Student: What are the two sequences?

Tutor: The target, from the glucose-specific component IIC/IIB/IIA of a Bacillota phosphotransferase system, is: MFLKFKKEEDICSPINGTVKPITEAPDPAFSQKMMGDGFCVEPEDGVVVSPVKGTVATVFPTKHAVGITTKKGLELIIHFGMETVSLNGEGFTALVEAGDKVDVGDELLKVDIEKIKDKVPSLVTPVVVSNAEGKTFDLVKEGKVNRGEVVLKVK

The starting design, a 68-residue minibinder, is: QSKYLLYVGRDEDGNMIFTAFARDDEEIIRRARERIERIIRKNNLELLAFAEIPEGDYVNVIALVRQR

Here is the predicted structure of the unmutated complex.
């Protein structure tokens, strides 16, 4: 008995903004794919929704990052901005907690961009699959996107 | 299924700080450590310091590294 089949999983933009390849992230830990493969978004506003259907694995205590696991086992990290851990939660409100089930478009975080934008080097927001080994990543959208729009296909 | 959140930061000299924020569970901490070790190896990074620091119900598994 043998089975193998690849069914791609869609990853949507969690944020209204501008999608770029992850290699354009302004931090080598992301741009060199050390954290995984994916894309990044320059946010237009501070509403962050789930890019996938899955389960919230972790909300970082400072609320700048959320981990989500899909049913097929993709492990996503949404990391709002660069060096945003230094804000100690200022400007971030988490709307979910670990264990919560989410669908595409369910609100995860609200970020007061006006409060934080001048306190960090960038608001560019990586969305990466941290267990990227052996997977193929197809960035199907660049440029202007709305929340919930498919950006990346993973197979 | 992963039970830790991986993060990267910087020290004042610009070195990378990889942190895995793990529940205080020996197996989860082991997976977090192994993930950081894999990042270091696959990216040819230089390990400058390593620590596992308890924080409430969690452990921060931390590696300070620099690109060679």
């Amino acid at each position: 008995m043998f089975l193998k089949f690849k069914k791609e999983e869609d990853i949507c933009s969690p944020i209204n903004g501008t999608v770029k390849p992850i290699t354009e992230a302004p931090d080598p830990a992301f741009s060199q794919k050390m954290m995984g493969d994916g894309f990044c978004v320059e946010p237009e506003d501070g509403v962050v929704v789930s890019p996938v259907k899955g389960t919230v694995a972790t909300v970082f205590p400072t609320k700048h990052a959320v981990g989500i696991t899909t049913k097929k086992g993709l492990e996503l990290i949404i990391h709002f901005g660069m060096e945003t851990v230094s804000l100690n939660g200022e400007g971030f409100t988490a709307l979910v907690e670990a264990g919560d089930k989410v669908d595409v478009g369910d609100e995860l975080l609200k970020v007061d961009i006006e409060k934080i934008k001048d306190k960090v080097p960038s608001l560019v927001t990586p969305v990466v699959v941290s267990n990227a080994e052996g997977k193929t990543f197809d960035l199907v959208k660049e440029g202007k996107v709305n929340r919930g729009e498919v950006v990346l296909k993973v197979k | 299924q992963s039970k830790y959140l991986l993060y990267v930061g910087r020290d004042e000299d610009g070195n990378m700080i990889f942190t895995a924020f793990a529940r205080d569970d020996e197996e989860i901490i082991r997976r977090a450590r192994e993930r950081i070790e894999r990042i270091i190896r696959k990216n040819n990074l230089e390990l400058l310091a390593f620590a596992e620091i308890p924080e409430g119900d969690y452990v921060n598994v931390i590696a300070l590294v620099r690109q060679r």

Student: Where does the binder sit?

Tutor: It covers a largely hydrophobic target surface that includes Ala29, Phe30, Met34, Met35, Phe60 and Ile77, with polar residues such as Asp27, His64 and Glu133 alongside. It mainly uses its first two strands and first helix. All structures and binding outcomes here are model predictions, not measurements.

Student: What does V8L do, in the binder's first strand?

Tutor: Predicted affinity is essentially unchanged. Val8 lies against target Ala29, Phe30 and Met35, while the longer leucine keeps the first two and loses Met35. The starting design remains the running best.

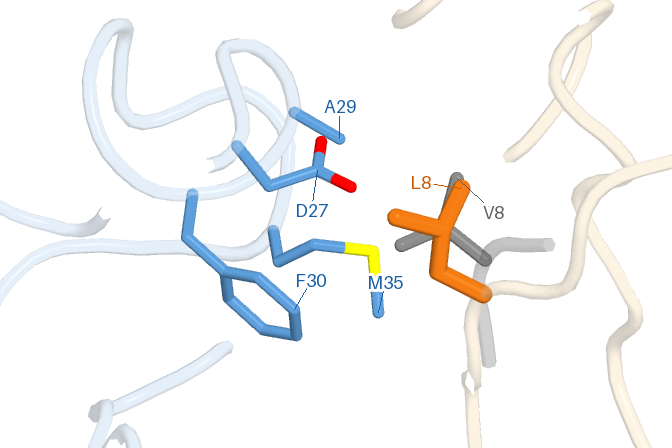
V8L near target Asp27, Ala29, Phe30 and Met35, with the old side chain gray, the new one orange and target residues blue. Each close-up shows one of several predicted models, with close polar atoms joined by dashes; only those that persist from model to model count as bonds in the text.

Student: And L5V, on the same strand?

Tutor: Predicted affinity increases. Leu5 contacts target Thr58, Phe60, Ala65, Val66 and Ile77. With the shorter valine the binder shifts: Val5 meets target Met35, and binder Tyr4 reaches target Ala57, Gly67 and Thr69. The gain may come from that repositioning. This becomes the running best.

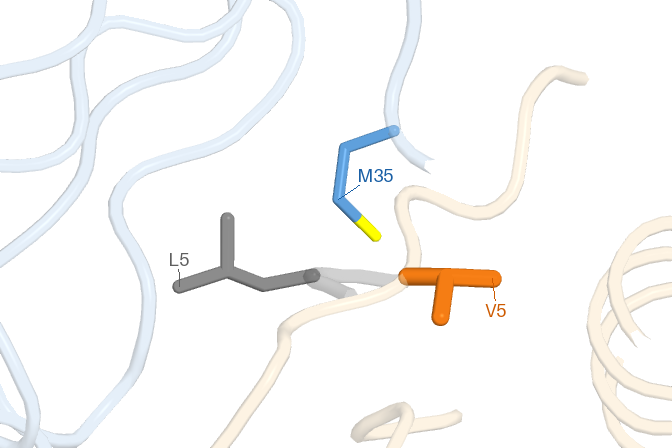
L5V beside target Met35, with the old binder laid onto the new pose.

Student: What about V8N/N43V/Q67V, spanning the first strand, first helix and tail?

Tutor: It scores far below the running best. In the shifted pose, position 8 meets target Val85, as either valine or asparagine. Position 43 stays against target Met34, while Val67 loses the glutamine's faint contacts. A polar amide may suit Val85 poorly, but no mutation is isolated.

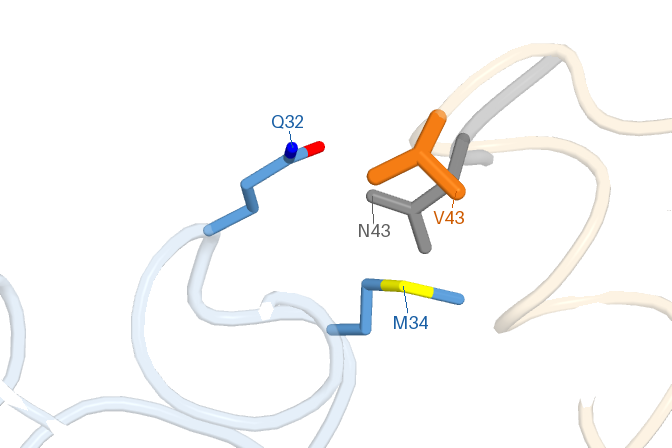
N43V with target Gln32 and Met34.

Student: How does V8A/G9S/N43L fare?

Tutor: Predicted affinity is much lower. Beforehand, binder Val8 touches target Val85, Gly9 grazes target Glu83, and Asn43 rests on target Met34. Afterwards the binder has no reliable placement, so there are no new contacts to interpret.

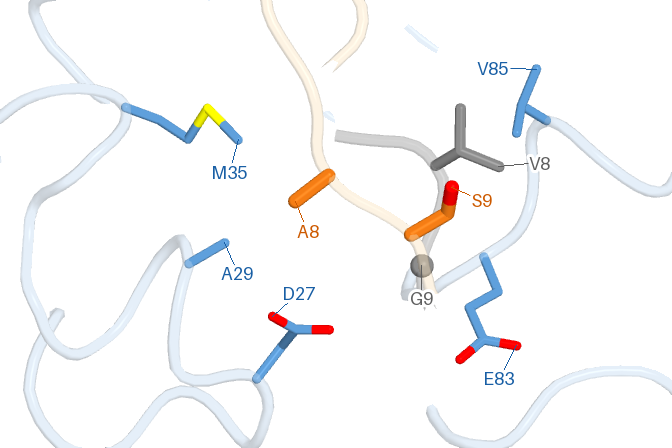
V8A/G9S near target Asp27, Ala29, Met35, Glu83 and Val85.

Student: And N43Y/Q67L?

Tutor: It scores level with the running best and is not kept. Tyr43 retains target Met34 and adds a hydrogen bond to the target's Lys33 backbone, while Leu67 settles against target Pro28. Binder Arg35 loses its salt bridge to target Glu75, perhaps offsetting those additions.

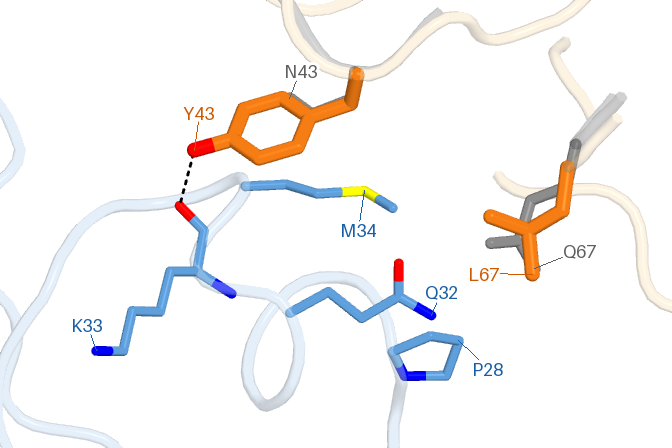
N43Y/Q67L with target Pro28, Gln32, Lys33 and Met34.

Student: What does V8A do alone?

Tutor: It is predicted to stabilize the complex and is carried forward. Alanine only brushes target Val85, where valine made firmer contact, so the contacts do not explain the gain. It does suggest that the V8A/G9S/N43L result involves G9S, N43L or the combination.

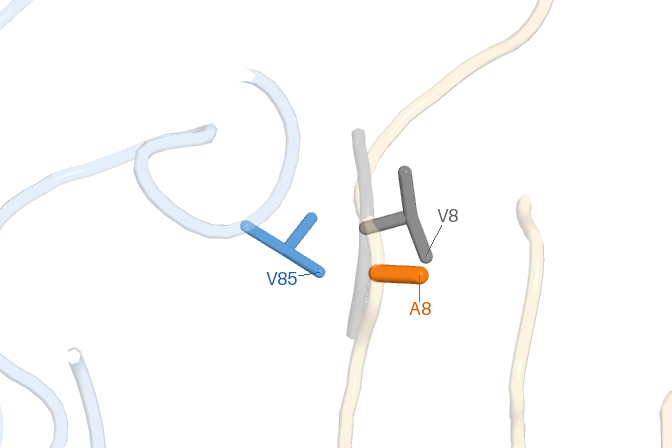
V8A beside target Val85.

Student: What about R10V, further along that strand?

Tutor: Predicted affinity decreases sharply. Arg10 forms a salt bridge with target Asp27 and lies against target Pro28. Valine has neither the charge nor the reach, and the variant has no dependable pose. That charge pair probably helps anchor the binder, so arginine stays.

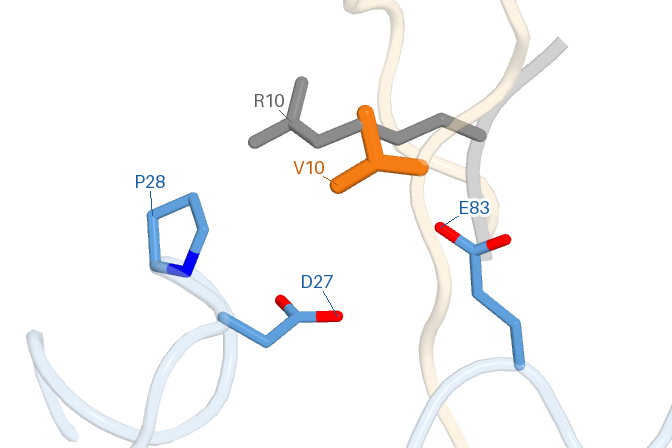
R10V near target Asp27, Pro28 and Glu83.

Student: And I39T, in the first helix?

Tutor: Predicted affinity is lower, so isoleucine stays. Both residues only skim target Met34, leaving the contacts uninformative. Threonine may be too polar beside methionine, or may support the helix less well.

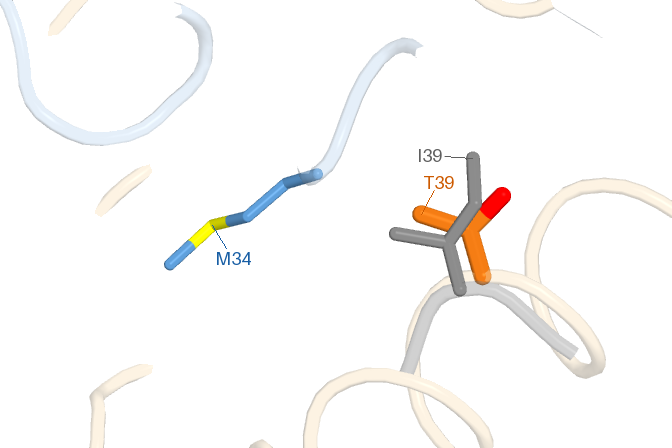
I39T beside target Met34.

Student: What happens with Y7S, in the first strand?

Tutor: It scores above the running best and replaces it. Tyr7 contacts target Asp27, Ala29, Phe30 and Met35, with a backbone hydrogen bond to target His79. With serine the pose shifts: Ser7 touches target Phe60 and hydrogen-bonds to His64 and His79. Binder Val5 gains target Thr58, Phe60 and Gly67 as binder Tyr4 loses contacts. A small hydroxyl side chain plausibly fits the histidines and lets the strand reseat.

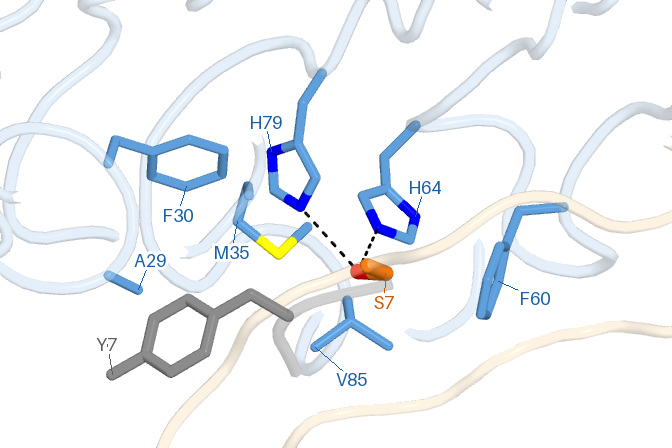
Y7S among target Ala29, Phe30, Met35, Phe60, His64, His79 and Val85.

Student: And R23Y/R35K/Y58H, in the second strand, first helix and fourth strand?

Tutor: Predicted affinity is higher, and all three are kept. Tyr23 reaches target Ala98, where arginine had no stable partner. Lys35 keeps arginine's hydrogen bond to the target's Ser130 backbone and rests against that residue, but drops the bond to target Met34. Binder His58 hydrogen-bonds to target Thr58, which tyrosine only grazed. Any of these could contribute.

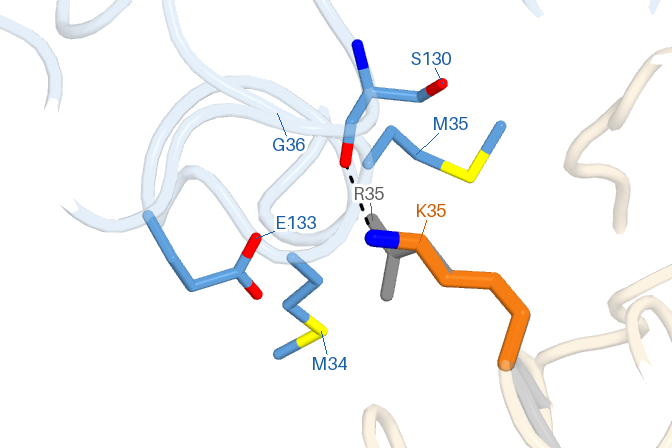
R35K near target Met34, Met35, Gly36, Ser130 and Glu133.

Student: What does F21M/N43Y do?

Tutor: It is predicted to destabilize the complex greatly. On the second strand, Met21 keeps phenylalanine's contacts with target Phe60 and Pro61 and adds Thr58 and Val59. Tyr43 again bonds to the target's Lys33 backbone. However, binder Phe18 loses target Ala29 and Met34, and binder Lys42 loses its salt bridge to target Glu133. Since N43Y was tolerated in an earlier pair, losing the aromatic ring is a suspect, though the background differs.

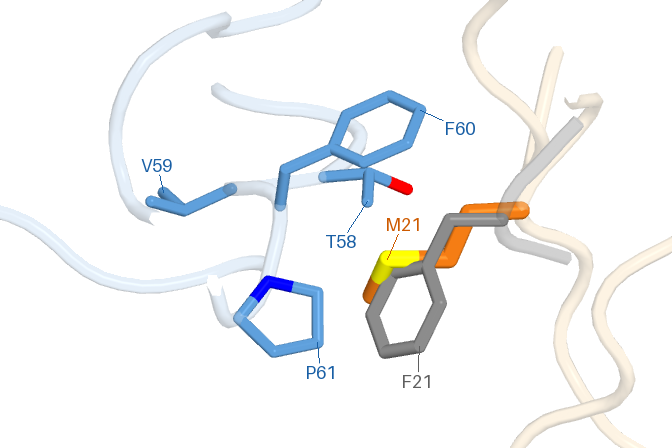
F21M with target Thr58, Val59, Phe60 and Pro61.

Student: And K42R, in the first helix?

Tutor: Predicted affinity hardly moves. Arginine preserves lysine's salt bridge to target Glu133 and adds some packing there. Either positive side chain seems to serve, and lysine stays.

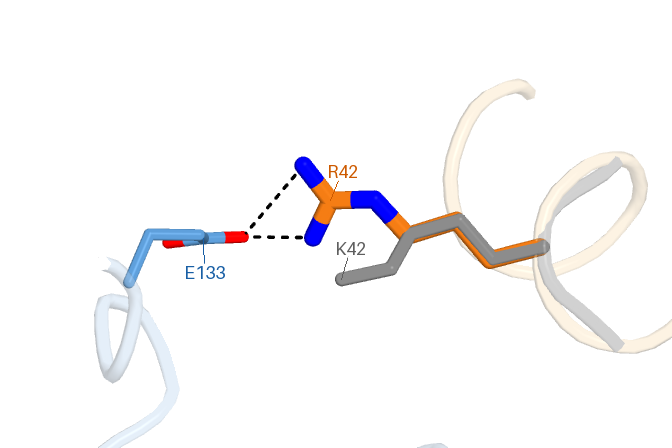
K42R beside target Glu133.

Student: What about E55D, in the third strand?

Tutor: It scores about the same and is not adopted. Glutamate lies against target Pro61, which the shorter aspartate scarcely reaches, so that contact probably matters little.

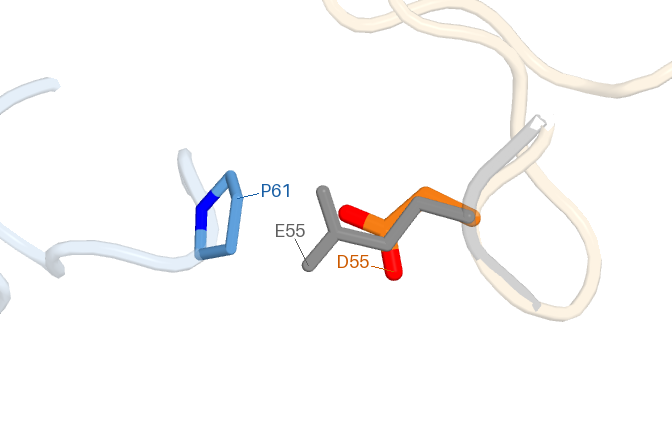
E55D beside target Pro61.

Student: How does I39F/Q67Y fare?

Tutor: Predicted affinity decreases steeply. Phe39 extends from target Met34 to Met35, and Tyr67 from target Pro28 to Met34. Meanwhile binder Met16 loses target Ala29, and the Lys42 bridge to target Glu133 disappears. Two added rings may crowd the area around Met34, though neither is tested alone.

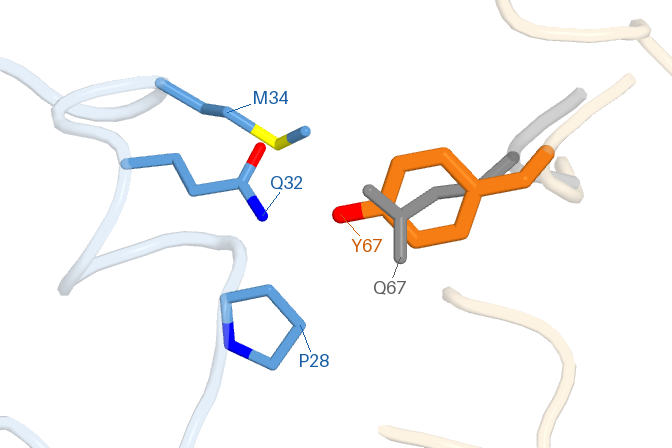
Q67Y with target Pro28, Gln32 and Met34.

Student: And L6R/A8V/E55D?

Tutor: Predicted affinity holds steady, so the running best stands. In the first strand, Arg6 keeps leucine's contacts with target Met35 and Ile77 and adds a hydrogen bond to the Met35 backbone. Val8 keeps target Phe30 and gains Ala29, but loses alanine's Met35 contact and backbone bond to target His79. Asp55 again only brushes target Pro61. Gains and losses may cancel.

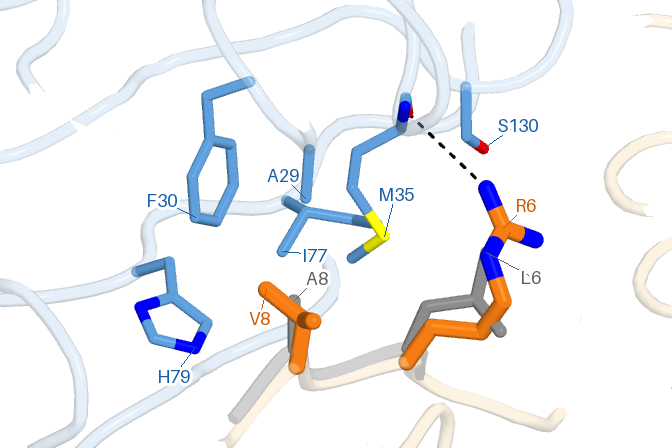
L6R/A8V near target Ala29, Phe30, Met35, Ile77, His79 and Ser130.

Student: What about Q1S/K3G, in the N-terminal loop?

Tutor: The pair is predicted to stabilize the complex and is kept. Gln1 only grazes target Thr69, whereas Ser1 nestles against target Thr55 and Ala57. Position 3 stays marginal to Ala57. Binder Ser2 gains a backbone hydrogen bond to target Thr69, although the Lys42 bridge is lost. Smaller residues may let the terminus lie closer.

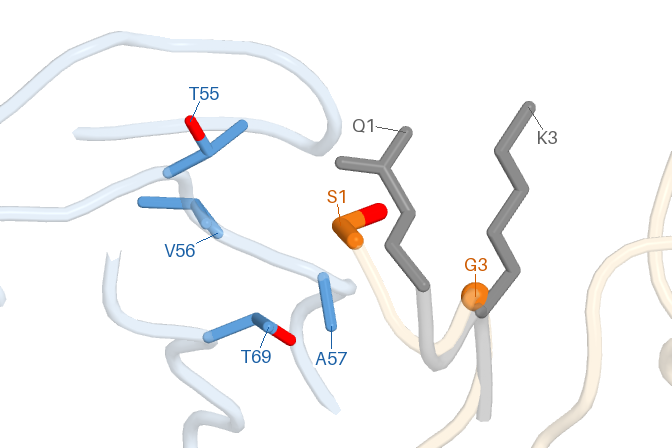
Q1S/K3G near target Thr55, Val56, Ala57 and Thr69.

Student: Which design is best overall?

Tutor: That one, carrying Q1S/K3G/L5V/Y7S/A8V's reverse at position 8, namely alanine, together with R23Y/R35K/Y58H. It scores far above the start, with a confidently predicted interface: SSGYVLSAGRDEDGNMIFTAFAYDDEEIIRRAREKIERIIRKNNLELLAFAEIPEGDHVNVIALVRQR

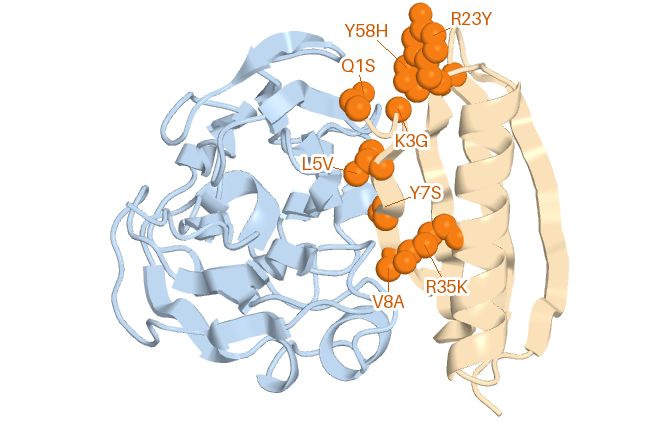
The final complex, with the target pale blue, the binder pale orange and side chains that differ from the start as orange spheres.

Student: So what does this target want from a binder?

Tutor: The predictions favor compact side chains at three first-strand positions: Val5 against target Thr58, Phe60 and Ile77, Ser7 bonding to target His64 and His79, and Ala8 against target Phe30 and Met35. They also favor Arg10 opposite target Asp27 and, jointly, small residues at binder positions 1 and 3.

Binder Met16, Phe18 and Ile39 give hydrophobic cover to target Met34, while binder Phe21 covers target Phe60 and Pro61. Binder positions 42 and 55 tolerate conservative swaps.

The predictions argue against valine at binder position 10, threonine at 39, paired aromatic rings at 39 and 67 and, less certainly, giving up Phe21. Extra contacts alone do not reliably raise predicted affinity.